Engineer: The target is ADP-ribose 1''-phosphate phosphatase from Teratosphaeria, possibly just one domain of it.

Target sequence: MRPHPPAHAPTTNNSKAIDPPKDTATKPTPPTPSSNPTPSPTPPPPSTTNTTTLQLTEEAGDLFAAPPSTLLIHACNTLGAWSAGIALAFKSHYPLAYKTYASHCQTHTPEQLRGTALLIPPSGGKEKHWIGCLITSRRYGRGRDGRAQILEATGEGMRDFLAQVEDAVGVGEVWMCRVNSGKFRVPWGETRRVLEGVEVAEGCKVREVKVVLGD

Starting minibinder: DARELLAAFRRGEISAEYYVMLLRRYLREKYGAGSDRLRYLMDRIAAKYLATDDDDELKRFSERLLEEI

Co-folded model of the target and the binder:
Amino acid sequence: MRPHPPAHAPTTNNSKAIDPPKDTATKPTPPTPSSNPTPSPTPPPPSTTNTTTLQLTEEAGDLFAAPPSTLLIHACNTLGAWSAGIALAFKSHYPLAYKTYASHCQTHTPEQLRGTALLIPPSGGKEKHWIGCLITSRRYGRGRDGRAQILEATGEGMRDFLAQVEDAVGVGEVWMCRVNSGKFRVPWGETRRVLEGVEVAEGCKVREVKVVLGD
Amino acid sequence: DARELLAAFRRGEISAEYYVMLLRRYLREKYGAGSDRLRYLMDRIAAKYLATDDDDELKRFSERLLEEI
């Protein structure tokens, strides 16, 4: 419906839930339902039968000017900090979503977080976007994960995101920045290739992500 | 488990959007993909959420829906 929930309710709903599932109902289960692979007797002719892969289109624009209900994806560390690069802009635009992310990191170990996604519904008020957090590295600086580990976590996190987004209602388009290309120092082309290798089952509602190139 | 989600929603601890997403995840885990029952229940709660912005209406609908689970 419109940005006027029937009450001031977004604040009330958010203020009641410091970390709504501190008991982790929203913790993406580290073992996703797909982490127990169904043994397929089908030989792997990759993507040549009934599957497609995630489509990425690149466009110039402003990620934060997306229409309401757009889901915005960015890469996150396990420390629960949106403190540099584009993450700082996310924190500035979505302070309530940031509180949700910080609480998520405080209630999980880095091993539980890396390679997963957290989907945060619009928090209300001026925060009209879904926020998708791909958790791709444990930290920055001396403890930063290696490039291969970040790329692996990106693919795992995107698969986890695609599984979770099927449960969300009211998601519009899905947009992202060039994830990992800032403070995690992974060339965008490598991340793009990992993302384009992610399979999307027939019938999934998210099949394309817009990569928004900033100013 | 579903009852706990509804209780949290009734107490205002989670938003309607969060409640609906978590309930649909619970149903997917309970019934498994491909179940006609899952599809029916998932569609019913999504349709109700989209049809109203009144949280009390959604809570009453959810009470009845959970009796079918």

What is the site like?

Analyst: It combines nonpolar residues, including Leu119, Pro121, Trp130 and Val169, with acidic Glu166 and Asp167. The binder's second helix lies across them, and its third helix reaches target Val169. All structures and outcomes here are computed predictions, not assay results.

Engineer: Each step makes swaps in the incumbent, the best binder so far. What about arginine 11 to aspartate, glutamate 13 to threonine and valine 20 to tryptophan?

Analyst: These are predicted to impair binding severely, leaving no reliable pose. Only Val20 had a steady contact, with target Val169, where tryptophan may be too bulky.

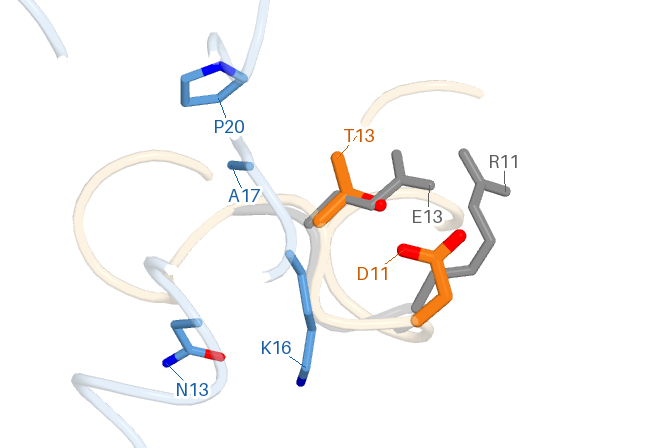
Arginine 11 to aspartate and glutamate 13 to threonine, overlaid near target Asn13 and Lys16, with old side chains gray, new ones orange and target residues blue. In every panel, a dashed line is a polar contact in that particular model; some don't hold up in repeat predictions, and the text doesn't count them.

Engineer: Glutamate 13 to valine and leucine 22 to tyrosine?

Analyst: This is expected to be a stronger binder and becomes the incumbent. Val13 makes no steady contact, while Tyr22 grazes target Leu119. The pose shifts: binder Ser15 hydrogen-bonds to the target's Pro122 backbone, Glu17 trades Pro121 for Pro122 and Trp130, and Met21 loses Trp130. That reseating may explain the gain.

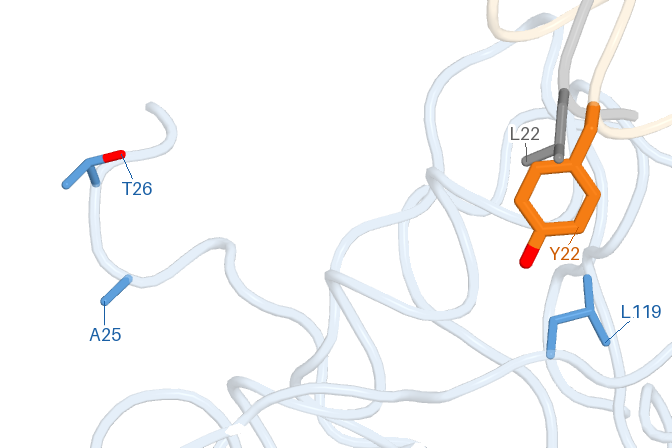
Leucine 22 to tyrosine, with target Leu119.

Engineer: Glutamate 17 to aspartate and glutamate 29 to lysine?

Analyst: The pair is predicted to be very damaging, with no dependable pose. Glu17 lay against target Pro122 and Trp130, while Glu29 had no steady partner. Either the shortening or the charge reversal could be responsible.

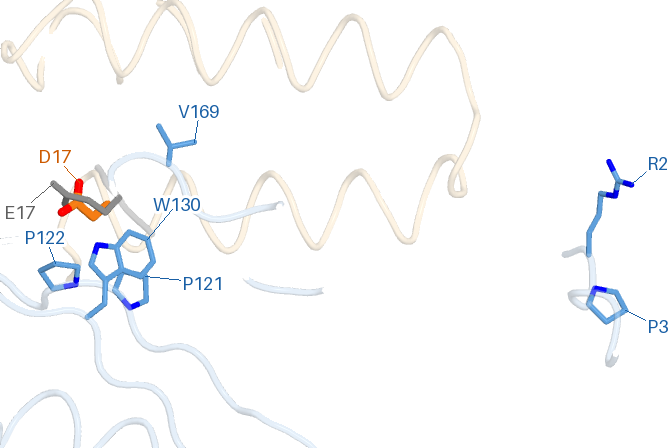
Glutamate 17 to aspartate, with target Pro122 and Trp130.

Engineer: Glutamate 17 to alanine, arginine 24 to alanine and leucine 58 to tyrosine?

Analyst: They are expected to hurt badly. Ala17 keeps target Pro122 but loses Trp130, and Tyr58 makes no steady contact. Arg24 hydrogen-bonded to the backbone of target Glu166 and Asp167, which alanine's methyl cannot do. The shifted pose adds contacts elsewhere but parts binder Leu50 from target Val169.

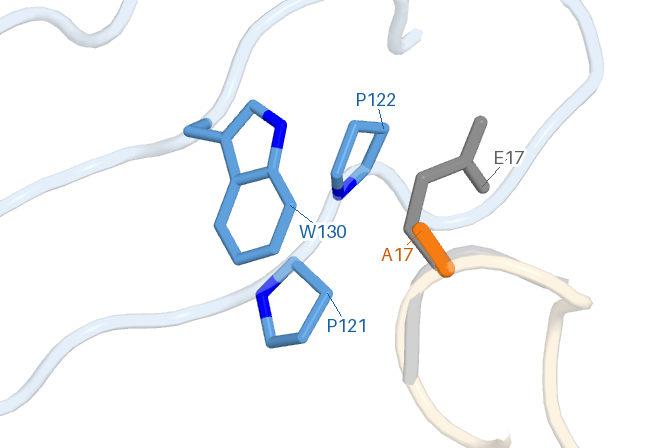
Glutamate 17 to alanine, with target Pro122 and Trp130.

Engineer: Glutamate 17 to aspartate, leucine 38 to alanine and tyrosine 49 to arginine?

Analyst: These are predicted to improve binding greatly, giving a new incumbent. Asp17 retains target Pro122 and Trp130, Arg49 keeps Val169 but drops Arg2, and Ala38 has no steady partner. Binder Arg25 gains packing against target Asp167. These small changes neither explain the gain well nor single out a swap, but aspartate's fit here points suspicion at the earlier Lys29.

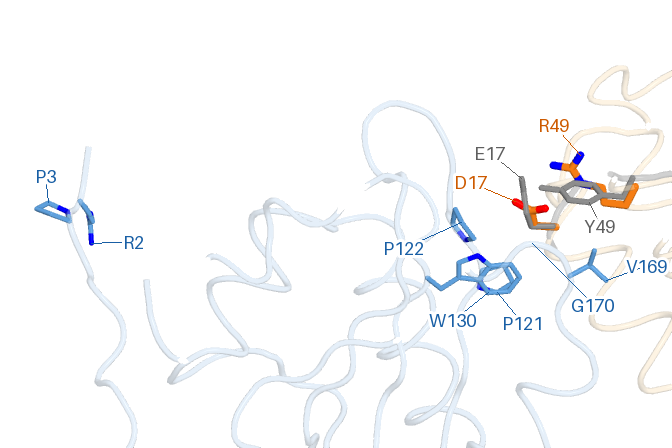
Glutamate 17 to aspartate and tyrosine 49 to arginine, with target Pro122, Trp130 and Val169.

Engineer: Serine 15 to threonine and arginine 25 to valine?

Analyst: That is expected to be a much weaker binder. Thr15 only brushes the target. Arg25 offered a hydrogen bond to target Gln164 and a salt bridge to Asp167, whereas valine merely rests on Asp167. The pose shifts, and a new hydrogen bond from binder Tyr22 to the target's Leu119 backbone apparently cannot compensate.

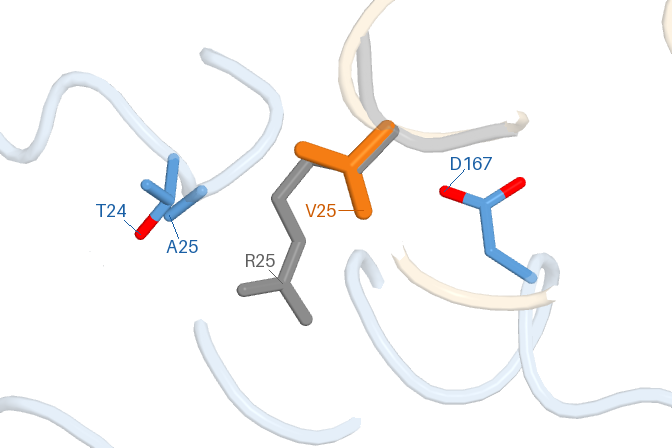
Arginine 25 to valine, with target Asp167.

Engineer: Tyrosine 22 to glycine and arginine 24 to histidine?

Analyst: Both together are predicted to impair binding sharply. Gly22 gives up light contact with target Leu118 and Leu119 and may loosen the helix. His24 still touches target Asp167 but loses the backbone hydrogen bonds and Val169, probably for lack of reach.

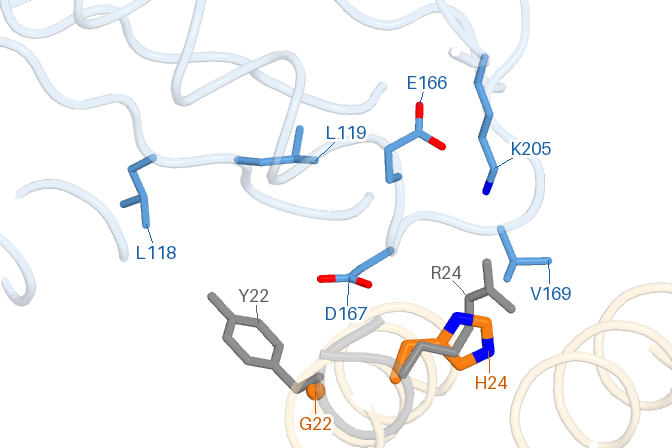
Tyrosine 22 to glycine and arginine 24 to histidine, with target Leu119, Glu166 and Asp167.

Engineer: Valine 20 to isoleucine and tyrosine 22 to proline?

Analyst: These are expected to hurt greatly, and no convincing pose emerges. Isoleucine adds bulk against target Val169, while proline, lacking a backbone hydrogen to donate, may kink the main binding helix.

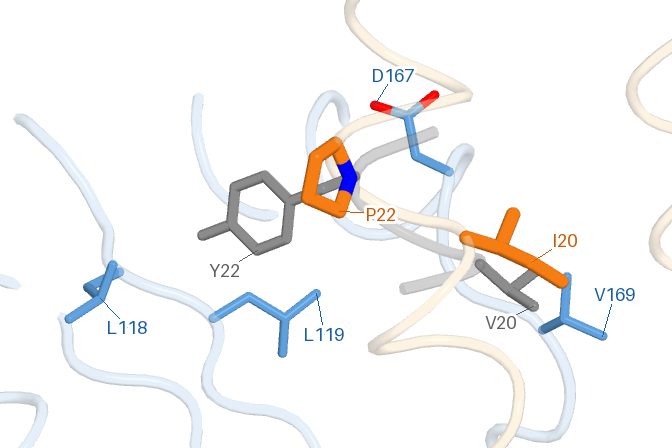
Valine 20 to isoleucine and tyrosine 22 to proline, overlaid near target Leu119 and Val169.

Engineer: Methionine 21 to leucine and arginine 24 to lysine?

Analyst: The combination is predicted to be highly damaging, leaving the placement uncertain. Met21 nestled among target Leu119, Pro121, Asp167 and Ala168, where branched leucine may fit poorly. Lysine keeps arginine's charge but lacks its broad hydrogen-bonding head.

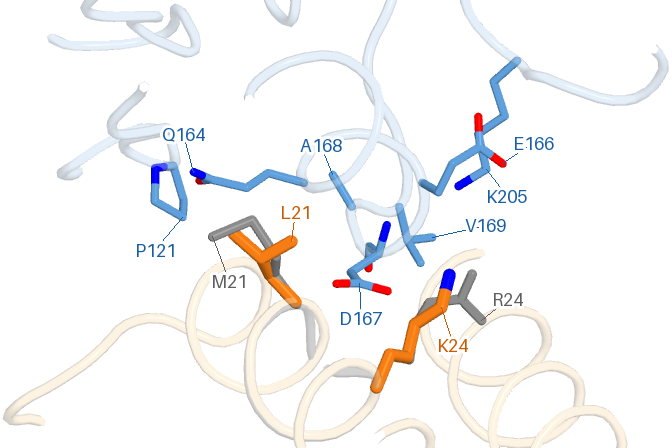
Methionine 21 to leucine and arginine 24 to lysine, overlaid near target Pro121 and Asp167.

Engineer: Arginine 24 to lysine, alanine 46 to glycine and leucine 50 to methionine?

Analyst: A far weaker binder is expected, without a trustworthy pose. All three original residues touched target Val169, so the swaps may dismantle its nonpolar surroundings, with glycine also weakening the third helix.

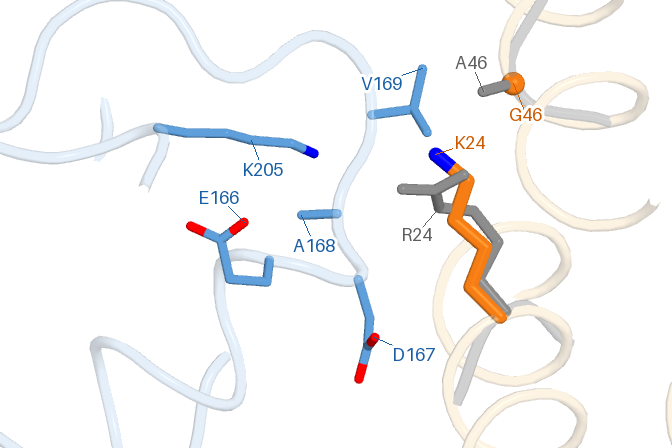
Arginine 24 to lysine and alanine 46 to glycine, overlaid near target Asp167 and Val169.

Engineer: Arginine 24 to histidine and arginine 28 to histidine?

Analyst: This is predicted to impair binding heavily, and the pose is unresolved. Arg28 formed a salt bridge with target Asp167, whose backbone Arg24 held. Shorter, mostly neutral histidines probably replace neither interaction.

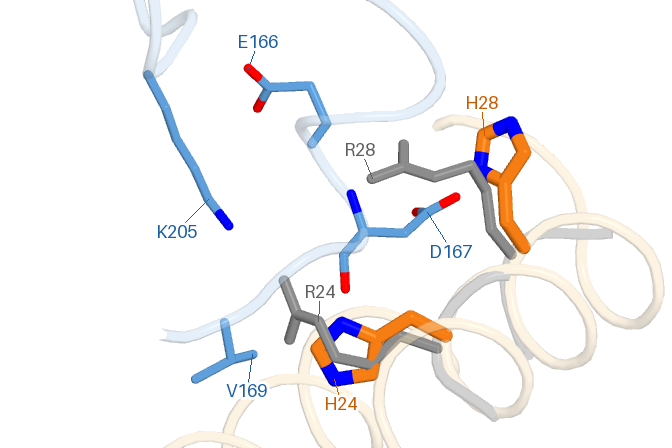
Arginines 24 and 28 to histidine, overlaid near target Glu166 and Asp167.

Engineer: Tyrosine 18 to tryptophan, arginine 25 to phenylalanine and leucine 50 to phenylalanine?

Analyst: They are expected to hurt considerably, with no credible pose. Larger rings may crowd target Pro121 and Val169, where Tyr18 and Leu50 sat, and Phe25 cannot form a salt bridge with target Asp167.

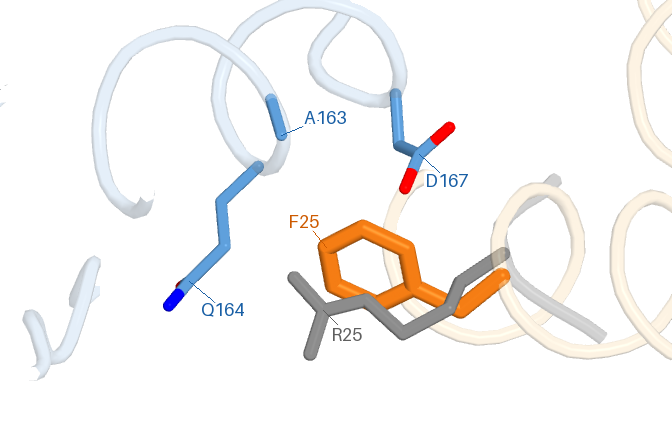
Arginine 25 to phenylalanine, overlaid near target Gln164 and Asp167.

Engineer: Valine 20 to isoleucine, arginine 24 to leucine and glutamate 57 to alanine?

Analyst: These are predicted to be severely damaging, and no firm pose remains. Glu57 had no steady partner, so likelier causes are crowding at target Val169 or leucine's inability to donate side-chain hydrogen bonds.

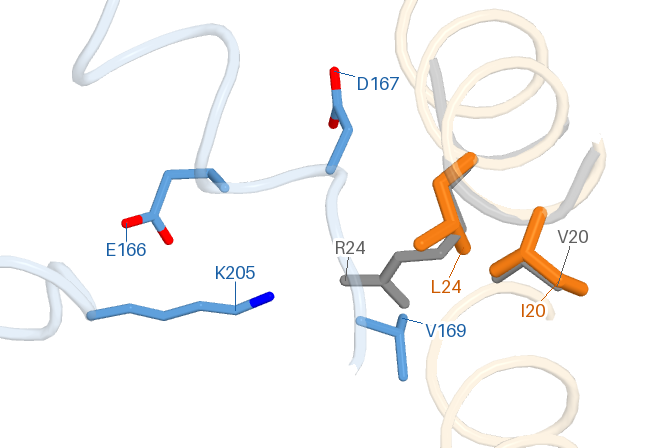
Valine 20 to isoleucine and arginine 24 to leucine, overlaid near target Asp167 and Val169.

Engineer: Arginine 24 to tyrosine and arginine 49 to glutamine?

Analyst: This is expected to be a much weaker binder, of uncertain placement. Both arginines lay against target Val169, and a rigid tyrosine probably cannot reproduce Arg24's backbone hydrogen bonds.

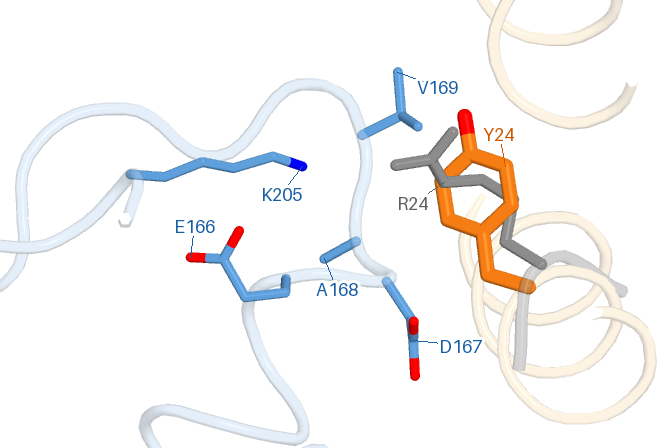
Arginine 24 to tyrosine, overlaid near target Glu166, Asp167 and Val169.

Engineer: Valine 20 to tyrosine and arginine 49 to glutamine?

Analyst: The pair is predicted to impair binding greatly, again without a reliable pose. Both positions bordered target Val169. Another enlargement of Val20 suggests limited room, though Gln49 could also contribute.

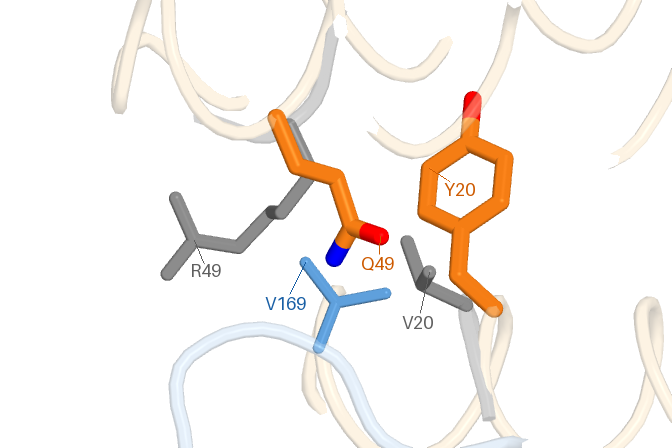
Valine 20 to tyrosine and arginine 49 to glutamine, overlaid near target Val169.

Engineer: Tyrosine 18 to lysine and arginine 25 to glutamine?

Analyst: They are expected to hurt badly, leaving no clear pose. Lysine removes the ring that covered target Pro121, and glutamine can hydrogen-bond but offers target Asp167 no positive charge.

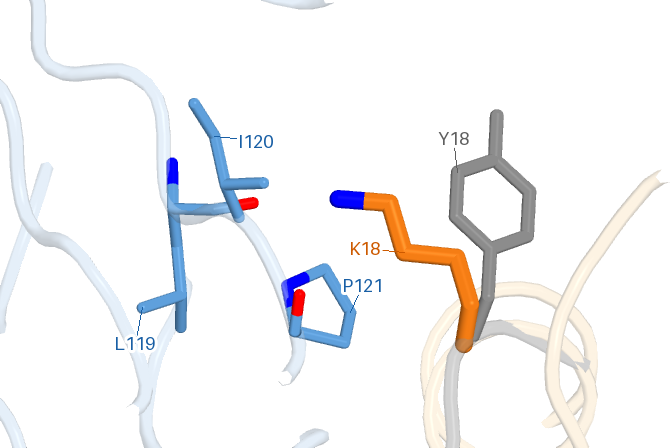
Tyrosine 18 to lysine, overlaid near target Leu119 and Pro121.

Engineer: Methionine 21 to phenylalanine and arginine 24 to serine?

Analyst: A weaker binder is expected, though the drop is less severe. Phe21 keeps methionine's partners and adds target Trp130. Ser24 touches target Asp167 without the backbone hydrogen bonds, and binder Arg25 loses its salt bridge. The polar losses seem to outweigh the added packing.

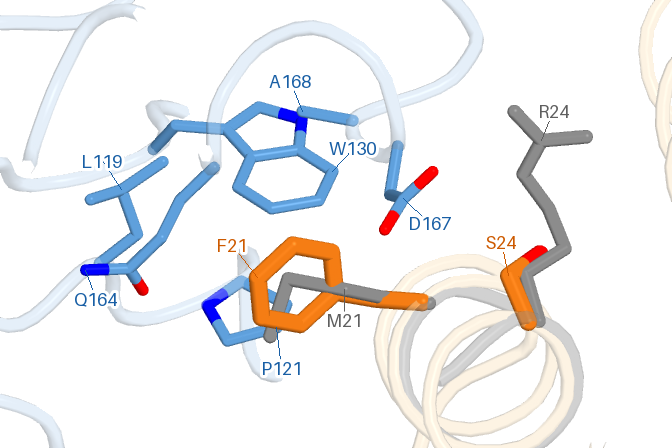
Methionine 21 to phenylalanine and arginine 24 to serine, with target Pro121, Trp130 and Asp167.

Engineer: Arginine 24 to tyrosine, arginine 28 to histidine and alanine 46 to methionine?

Analyst: These are predicted to be very damaging, with no dependable pose. Two arginines that held target Asp167 disappear, and methionine may overfill alanine's space beside target Val169.

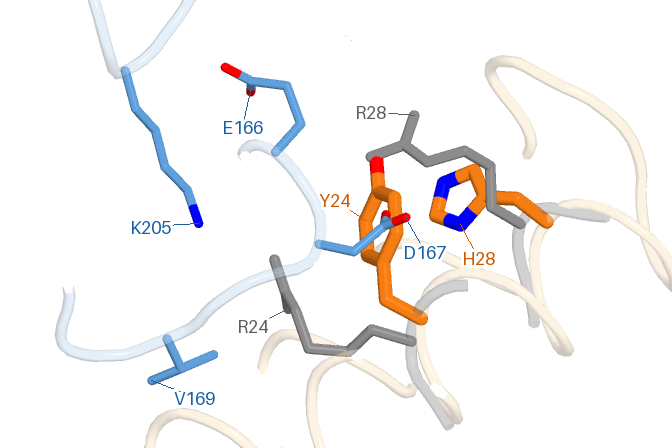
Arginine 24 to tyrosine and arginine 28 to histidine, overlaid near target Glu166 and Asp167.

Engineer: Which design comes out best?

Analyst: The incumbent from step five, carrying Val13, Asp17, Tyr22, Ala38 and Arg49. It is predicted to bind far better than the start, with a confidently modelled interface.

Final sequence: DARELLAAFRRGVISADYYVMYLRRYLREKYGAGSDRARYLMDRIAAKRLATDDDDELKRFSERLLEEI

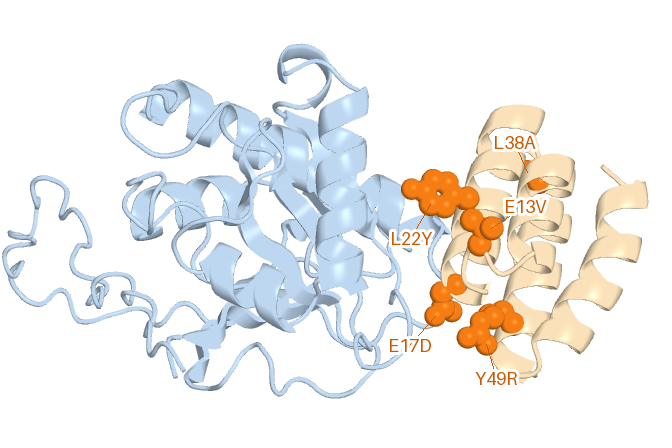
The final complex, with the target pale blue, the binder pale orange and changed side chains as orange spheres.

Engineer: What does this target want from a binder?

Analyst: The predictions favor three arginines around target Asp167: Arg24 bonding to the backbone there and at Glu166, Arg25 forming a salt bridge and reaching Gln164, and Arg28 adding another salt bridge. Around target Val169, they favor compact Val20 and Ala46, backed by Leu50 and Arg49. On the target's proline-containing loop and neighboring strands, they favor Tyr18's ring against Pro121, nonpolar Met21 against Leu119, and Asp17 beside Pro122 and Trp130.

They disfavor replacing those three arginines, enlarging position 20, or putting glycine or proline into the contacting helices. Because swaps always came in groups, each of these preferences remains an inference.